Swapping residues in a nanobody against cytochrome c556

Target, cytochrome c556 from Rhodobacterales: MRKLTILSAAVILSGGVALAQQDPLEAAVEARQSHMELQGMMVGVLGGMARGNMEYDAETAQAAADNLAALASMSHRFYWPEGTAAGEIEDSRALPAIWENPEEFQAHVDQLDEAAAGLVQVAGDGLEAMQAGLGPVGQACGSCHEDFRQSDN

Starting nanobody, numbered sequentially along the chain: QVQLQESGGGLVQAGGSLRLSCTASGRYFFFQIMGWFRQAPGKDREFVAAINMFTGKTDNAGSVKGRFTISRDNAKNTVYLQMNSLKPEDTAVYYCAAGWGPGTGRESDYRYWGQGTQVTVSS

A model of the two together, with the target as the first chain:
């Protein structure tokens, strides 16, 4: 090992380091989009039951609500570096308003957290109880997207 | 995201019928309320009809009650507006709207909107 470190280690280390690195801004965009996808999956399970597209199941509803609350409670401090708005990073849909009005953005994050915590209390208590808890979750998602997400059109 | 696509608009004679459709597509499929608004030239947009996607309960504006019927197909994420006994006053752009709320009549609870479809009722 000591006799091989002069030539082989330097080449291997240089090549390996260069290949392992991702642009930190693109990584943050991917991370927040993945977070939103997980939240969307939980909401989709609950919405499917609420609308009668799937049979209500208390254990499933409770598990989806618990996961949503866990996701909604996570800190966003790593997701929103400057320079990651729509037009700055290819796949980003985030409006500049997030960085211009950070307290207003945080209020929407808090609204979802609060709605999800409420849903956890009722999701397993029957279809009607879960439906009642799901309304505020939908409102939180919709209002945040209206204010801070670039529309498709 | 979420897109609302209207279809079924057009030109019809007074007394005739049309059926509008609106299909929601996207990752957030659990809209609590879906409905129709309309806007005639020079007028404010007004509520027409809505349905609670969880319960199936419907609501109609007084001006269209008895003539328009809203219905849903949750498996297709679609709402329909059957418009019968059409009058020239029904001429407008009809917008599909969707959102979340405890009732159906508050326009601000409809966060997602279609591009609109023209309905023209001739004399």
């Amino acid at each position: 090992m000591r006799k091989l470190t002069i030539l082989s280690a330097a080449v291997i280390l240089s090549g390996g380091v260069a290949l392992a690195q991702q642009d930190p801004l693109e990584a943050a965009v991917e991370a927040r989009q993945s977070h939103m996808e997980l939240q969307g999956m939980m909401v989709g399970v609950l919405g499917g039951m609420a609308r009668g597209n799937m049979e209500y199941d208390a254990e499933t509803a409770q598990a989806a609500a618990d996961n949503l609350a866990a996701l909604a409670s996570m800190s966003h401090r790593f997701y929103w570096p400057e320079g990651t708005a729509a037009g700055e990073i290819e796949d980003s849909r985030a409006l500049p308003a997030i960085w211009e009005n950070p307290e207003e953005f945080q209020a929407h994050v808090d609204q979802l957290d609060e709605a999800a915590a409420g849903l956890v209390q009722v999701a397993g208590d029957g279809l009607e109880a879960m439906q009642a808890g799901l309304g505020p979750v939908g409102q939180a998602c919709g209002s945040c997207h209206e204010d801070f997400r670039q529309s498709d059109n | 995201q979420v897109q609302l696509q209207e279809s079924g608009g057009g030109l019809v004679q007074a007394g005739g019928s049309l059926r509008l459709s609106c299909t929601a597509s996207g990752r957030y499929f659990f809209f609590q309320i879906m409905g129709w608004f309309r806007q005639a030239p020079g007028k404010d947009r007004e509520f027409v009809a809505a349905i609670n996607m969880f319960t199936g309960k419907t609501d109609n504006a007084g001006s269209v009650k008895g003539r328009f019927t809203i219905s849903r197909d949750n498996a297709k994420n679609t709402v329909y507006l059957q418009m019968n006994s059409l009058k020239p006053e029904d001429t407008a752009v009809y917008y599909c709207a969707a959102g979340w709320g405890p009732g159906t009549g508050r326009e601000s609870d409809y966060r997602y909107w279609g591009q609109g479809t023209q309905v023209t009722v001739s004399s």

All structures and changes in binding reported here are computed predictions, not measurements.

The first trial swaps Phe30 to Leu in the binder's CDR1, where the ring rests on the target's Val43, Gly47, Leu134 and Gly138. Would this strengthen the grip over that of the template, the best design so far?

Prediction: No, it weakens the grip. The variant has no reliable pose, perhaps because branched leucine fits this glycine-rich surface poorly. The template stays, as it does whenever a trial brings no gain.

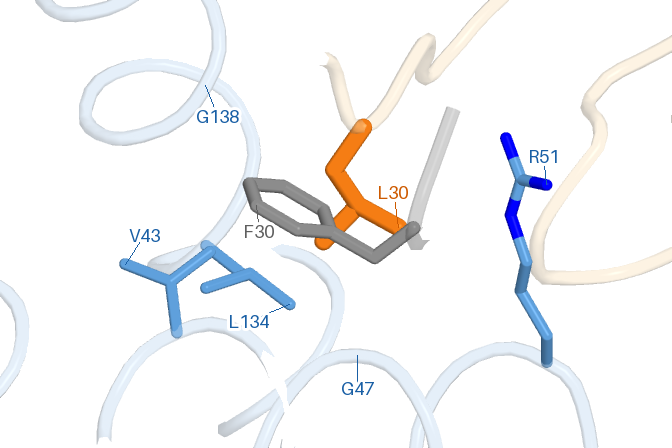
Phe30 to Leu near target Val43, Gly47, Leu134 and Gly138, with the old side chain gray, the new one orange and target residues blue. Dashes in these pictures mark polar contacts in a single prediction; some don't hold up in repeat predictions, and the text doesn't count them.

The next trial pairs Phe54 to Thr in CDR2 with Asp109 to Asn in CDR3. Phe54 lies against the target's Ala50, Arg51, Gln131 and Leu134, while Asp109 grazes its Gln139. Should we expect a boost?

Prediction: No, expect a steep decline, with no dependable pose. Losing a ring that spans two target helices is a plausible cause, but this trial alone cannot separate the swaps.

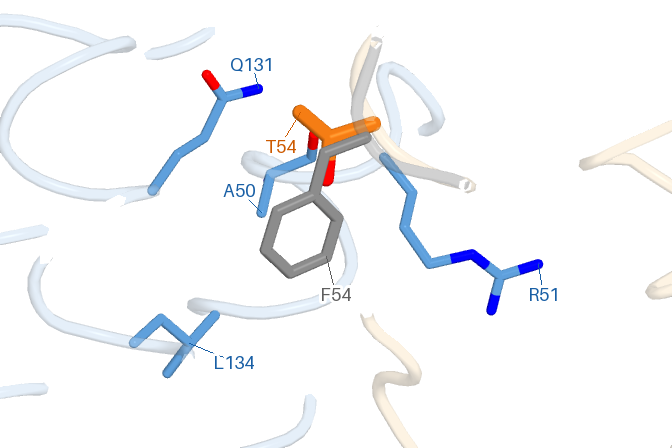
Phe54 to Thr, overlaid on the template's pose, with target Ala50, Arg51, Gln131 and Leu134.

Gly101 in CDR3 just brushes the target's Gln139. What does Gly101 to His do to the strength of the complex?

Prediction: It weakens it, leaving the placement uncertain. The loop may need glycine's flexibility, or may lack room for a ring.

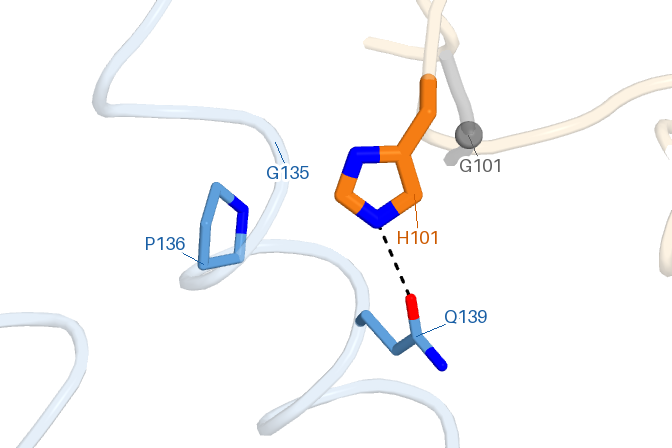
Gly101 to His with target Gly135, Pro136 and Gln139.

Gln32 in CDR1 makes only glancing contact with the target's Gly135. Is the Gln32 to Lys variant better, worse or the same as the template?

Prediction: Much worse, and no clear pose emerges. So light a contact hardly explains this, though a long, charged side chain may be hard to accommodate here.

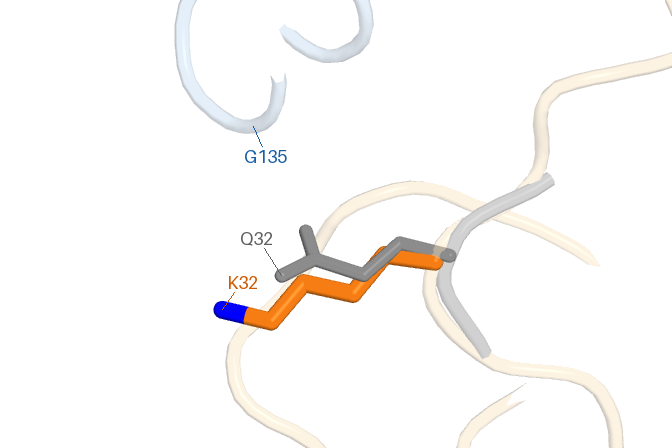
Gln32 to Lys, overlaid on the template's pose, with target Gly135.

The binder's Met53, in CDR2, skims the target's Arg51. With Met53 to Arg, which way does binding move, if at all?

Prediction: Downward, with no trustworthy pose. Repulsion between two neighbouring arginines is a likely reason.

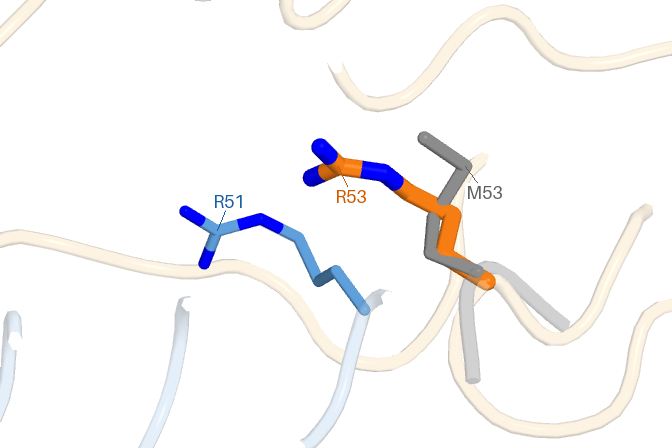
Met53 to Arg with target Arg51.

Phe29 in CDR1 also touches the target's Arg51 only lightly. Would Phe29 to Gly tighten the binder's hold?

Prediction: No, it loosens it greatly, and the pose becomes uncertain. The side chain may support the shape of CDR1, which glycine would leave too flexible.

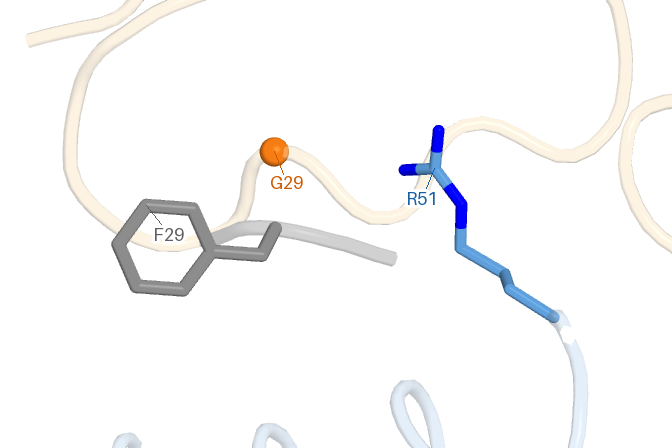
Phe29 to Gly with target Arg51.

Asp109 to Asn is now tried alone, at the CDR3 position that grazes the target's Gln139. Should we expect it to boost binding?

Prediction: No, expect essentially no change. Asn109 makes no lasting contact with the target, and the charge seems dispensable. This points to Phe54 to Thr as the damaging half of the earlier pair.

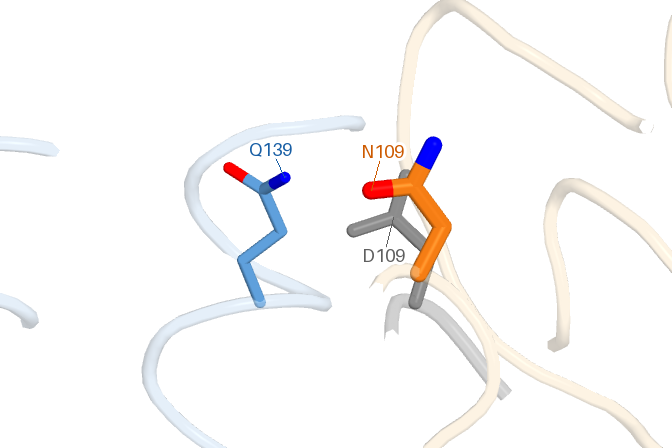
Asp109 to Asn with target Gln139.

Return to the binder's Phe29, at the edge of the target's Arg51. What does Phe29 to Met do to the complex?

Prediction: Nothing notable. Met29 brushes Arg51 too, although the binder's framework residue Asn74 loses its backbone hydrogen bond to that arginine. A sizeable hydrophobic side chain seems to suffice, with or without a ring.

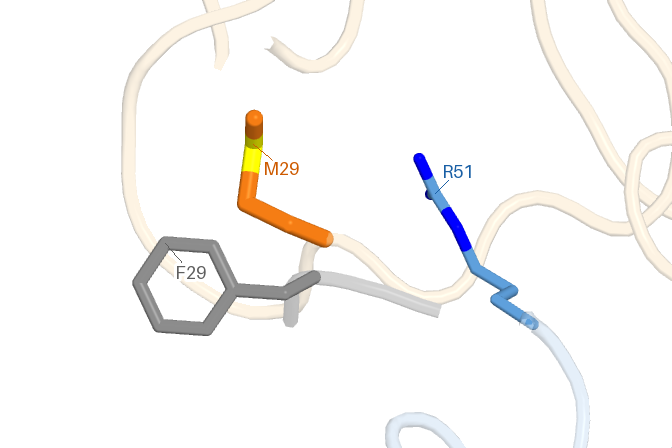
Phe29 to Met with target Arg51.

Phe31 is another CDR1 ring in marginal contact with the target's Arg51. Is the Phe31 to Asp variant better, worse or the same?

Prediction: Better. The backbone of Asp31 hydrogen-bonds to Arg51, and the binder's Phe30, Met53 and Trp100 gain packing on the target's Gly48, Arg51 and Leu134, respectively. In exchange, Asn74 gives up two hydrogen bonds to Arg51, and Trp100 leaves the target's Gly142. A negative charge may suit the arginine's surroundings, though no salt bridge appears. This variant becomes the template.

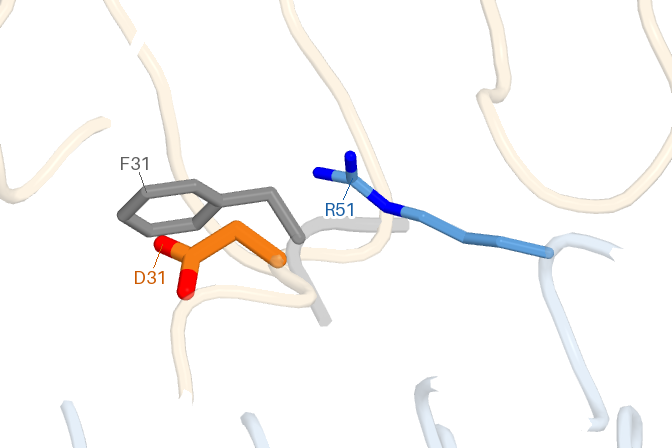
Phe31 to Asp with target Arg51.

In this template, the binder's Phe54 covers the target's Ala50, Arg51, Gln131 and Leu134, and its backbone hydrogen-bonds to Gln131. Which way does Phe54 to Ser move binding?

Prediction: Sharply downward, with no convincing pose. Like threonine, serine is probably too small and polar to cover this patch.

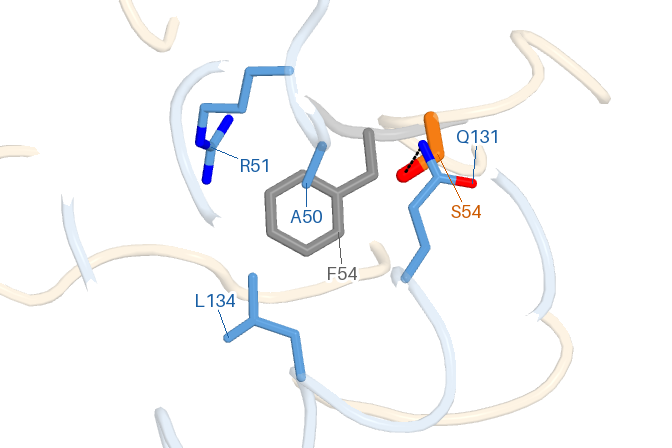
Phe54 to Ser with target Ala50, Arg51, Gln131 and Leu134.

The next trial combines Phe30 to Ser in CDR1 with Met53 to Leu in CDR2. Phe30 now lies along the target's Gly44, Gly47, Gly48 and Arg51, and Met53 presses on Arg51. Would the pair strengthen the grip?

Prediction: Yes, it strengthens binding. Ser30 sits against the target's Val43, which the binder's Trp100 now also reaches, and Leu53 keeps the contact with Arg51. The backbone bond to Arg51 passes from the binder's Asp31 to Phe29. A small residue may let CDR1 settle against the helix in a way that Leu30 could not, but neither swap can be credited alone. Both enter the template.

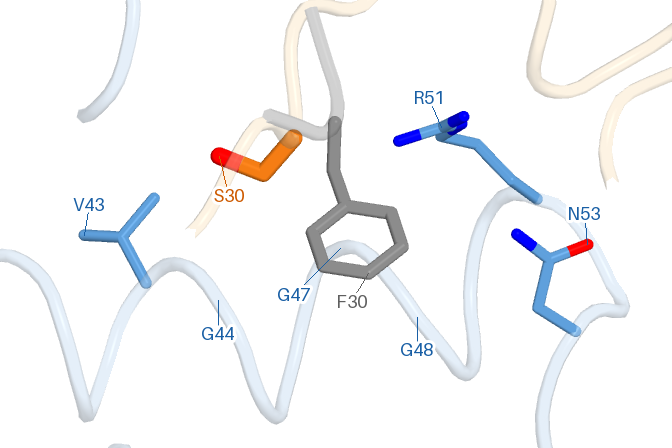
Phe30 to Ser with target Val43, Gly44, Gly47, Gly48, Arg51 and Asn53.

Now take Tyr28 to Phe together with Phe54 to Leu. Tyr28 in CDR1 hydrogen-bonds to the target's Glu37 and rests on Gly40 and Met41, while Phe54 still holds the patch around Ala50 and Leu134. Should we expect a boost?

Prediction: No, expect a large decline, with no settled pose. Either the missing hydroxyl or the missing ring could be responsible.

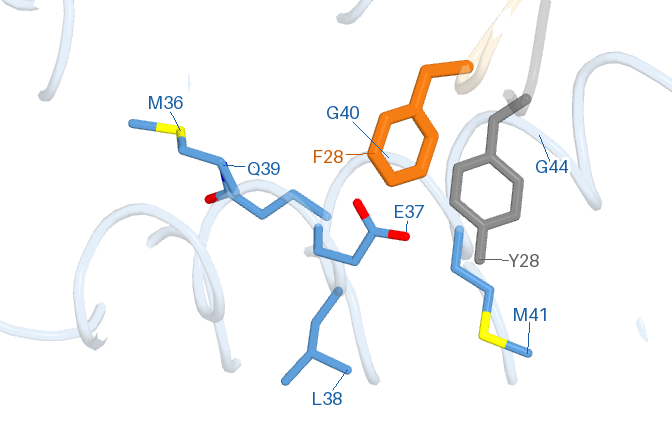
Tyr28 to Phe, overlaid on the template's pose, with target residues including Glu37, Gly40 and Met41.

Tyr28 to Phe by itself removes the hydroxyl from the binder residue that bonds to the target's Glu37. What does it do to the strength of the complex?

Prediction: Nothing notable. Phe28 loses the hydrogen bond but still lies on Gly40 and Met41, so the bond seems to add little. That implicates Phe54 to Leu in the previous trial, suggesting that hydrophobicity alone cannot replace that ring.

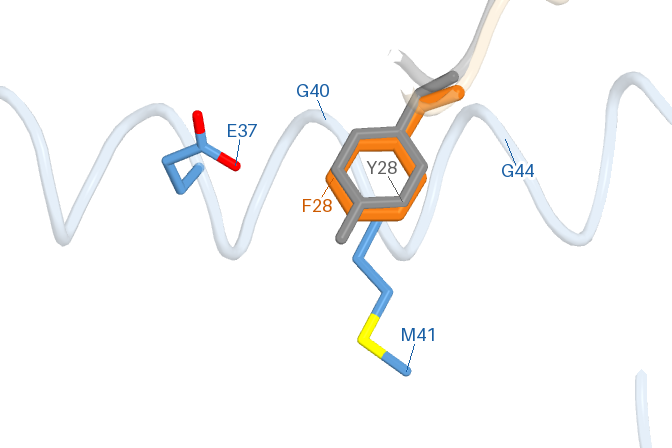
Tyr28 to Phe with target Glu37, Gly40, Met41 and Gly44.

Trp100 in CDR3 spreads over the target's Val43, Leu134, Gly135, Gly138 and Gln139. Is the Trp100 to Ile variant better, worse or the same?

Prediction: Far worse, and the binder cannot be placed with confidence. Glycines leave a helix face open to a broad, flat ring, and isoleucine probably covers too little of it.

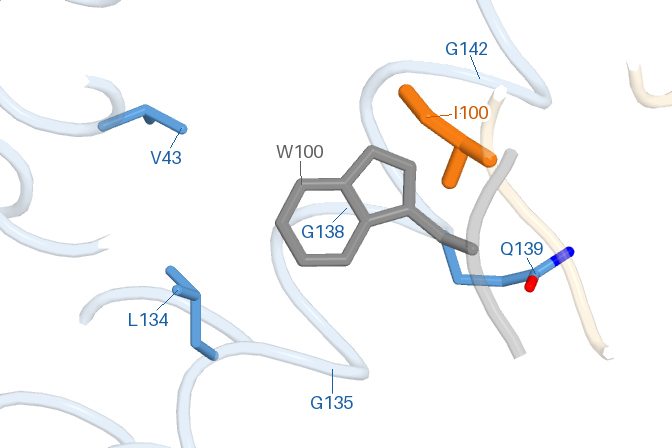
Trp100 to Ile with target Val43, Leu134, Gly135, Gly138 and Gln139.

The binder's Phe29 now both leans on the target's Arg51 and bonds to it through the backbone. In which direction does Phe29 to Ile shift binding?

Prediction: Upward. Ile29 keeps the hydrogen bond without the packing, and neighbouring Tyr28 gains packing on the target's Glu37. Isoleucine may steady the loop, retaining hydrophobic bulk as methionine does and glycine does not. The swap joins the template.

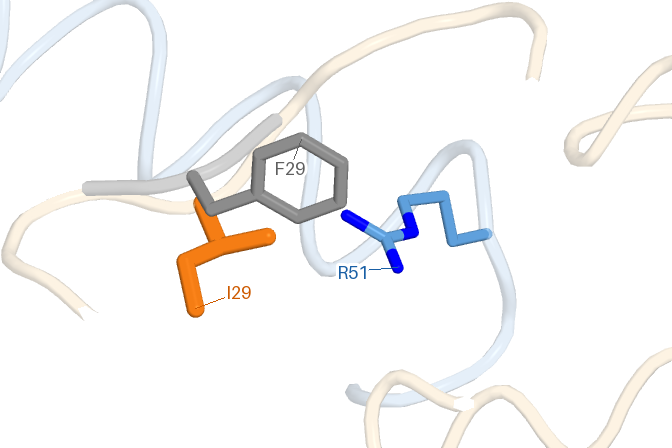
Phe29 to Ile with target Arg51.

Gln32 in CDR1 still only skims the target's Gly135. Would Gln32 to Arg strengthen the grip?

Prediction: No, it weakens it severely, with no reliable pose. The contacts again offer no explanation, but arginine and lysine together suggest that long, positive side chains fit badly here.

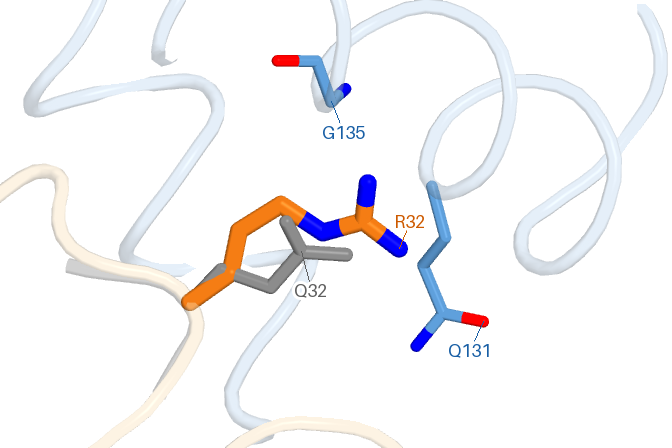
Gln32 to Arg, overlaid on the template's pose, with target Gln131 and Gly135.

The best design carries Phe29 to Ile, Phe30 to Ser, Phe31 to Asp and Met53 to Leu. It is predicted to bind far better than the start, with moderate confidence in the modelled interface.

Final sequence: QVQLQESGGGLVQAGGSLRLSCTASGRYISDQIMGWFRQAPGKDREFVAAINLFTGKTDNAGSVKGRFTISRDNAKNTVYLQMNSLKPEDTAVYYCAAGWGPGTGRESDYRYWGQGTQVTVSS

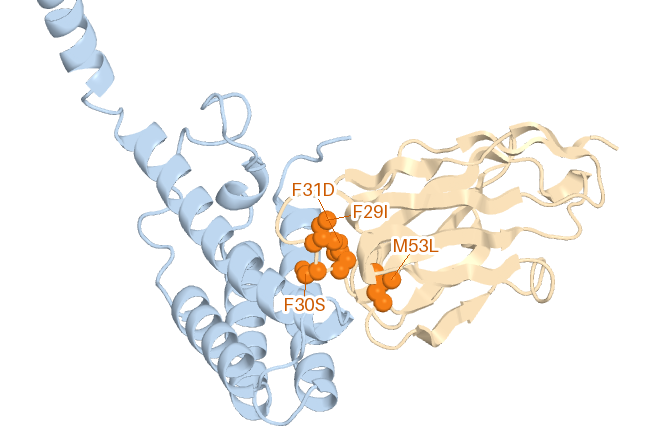
The final complex, with the target pale blue, the binder pale orange and the changed side chains as orange spheres.

The predictions favor two large aromatic anchors on the binder: Phe54 over the target's Ala50, Arg51, Gln131 and Leu134, and Trp100 over its Val43 and the helix from Leu134 to Gln139. At binder position 28, Tyr and Phe serve about equally against the target's Gly40 and Met41. Around the target's Arg51, they favor Ile29, Asp31 and the pairing of Ser30 with Leu53. The binder's Asn74 and Asn77 add hydrogen bonds there, and its Arg27 forms a salt bridge with the target's Glu37, though none of these three is tested.

The predictions disfavor smaller replacements for either anchor, Gly at 29, Leu at 30, positive charge at 32 or 53, and His in place of Gly101. Even positions that scarcely touch the target can be costly to change.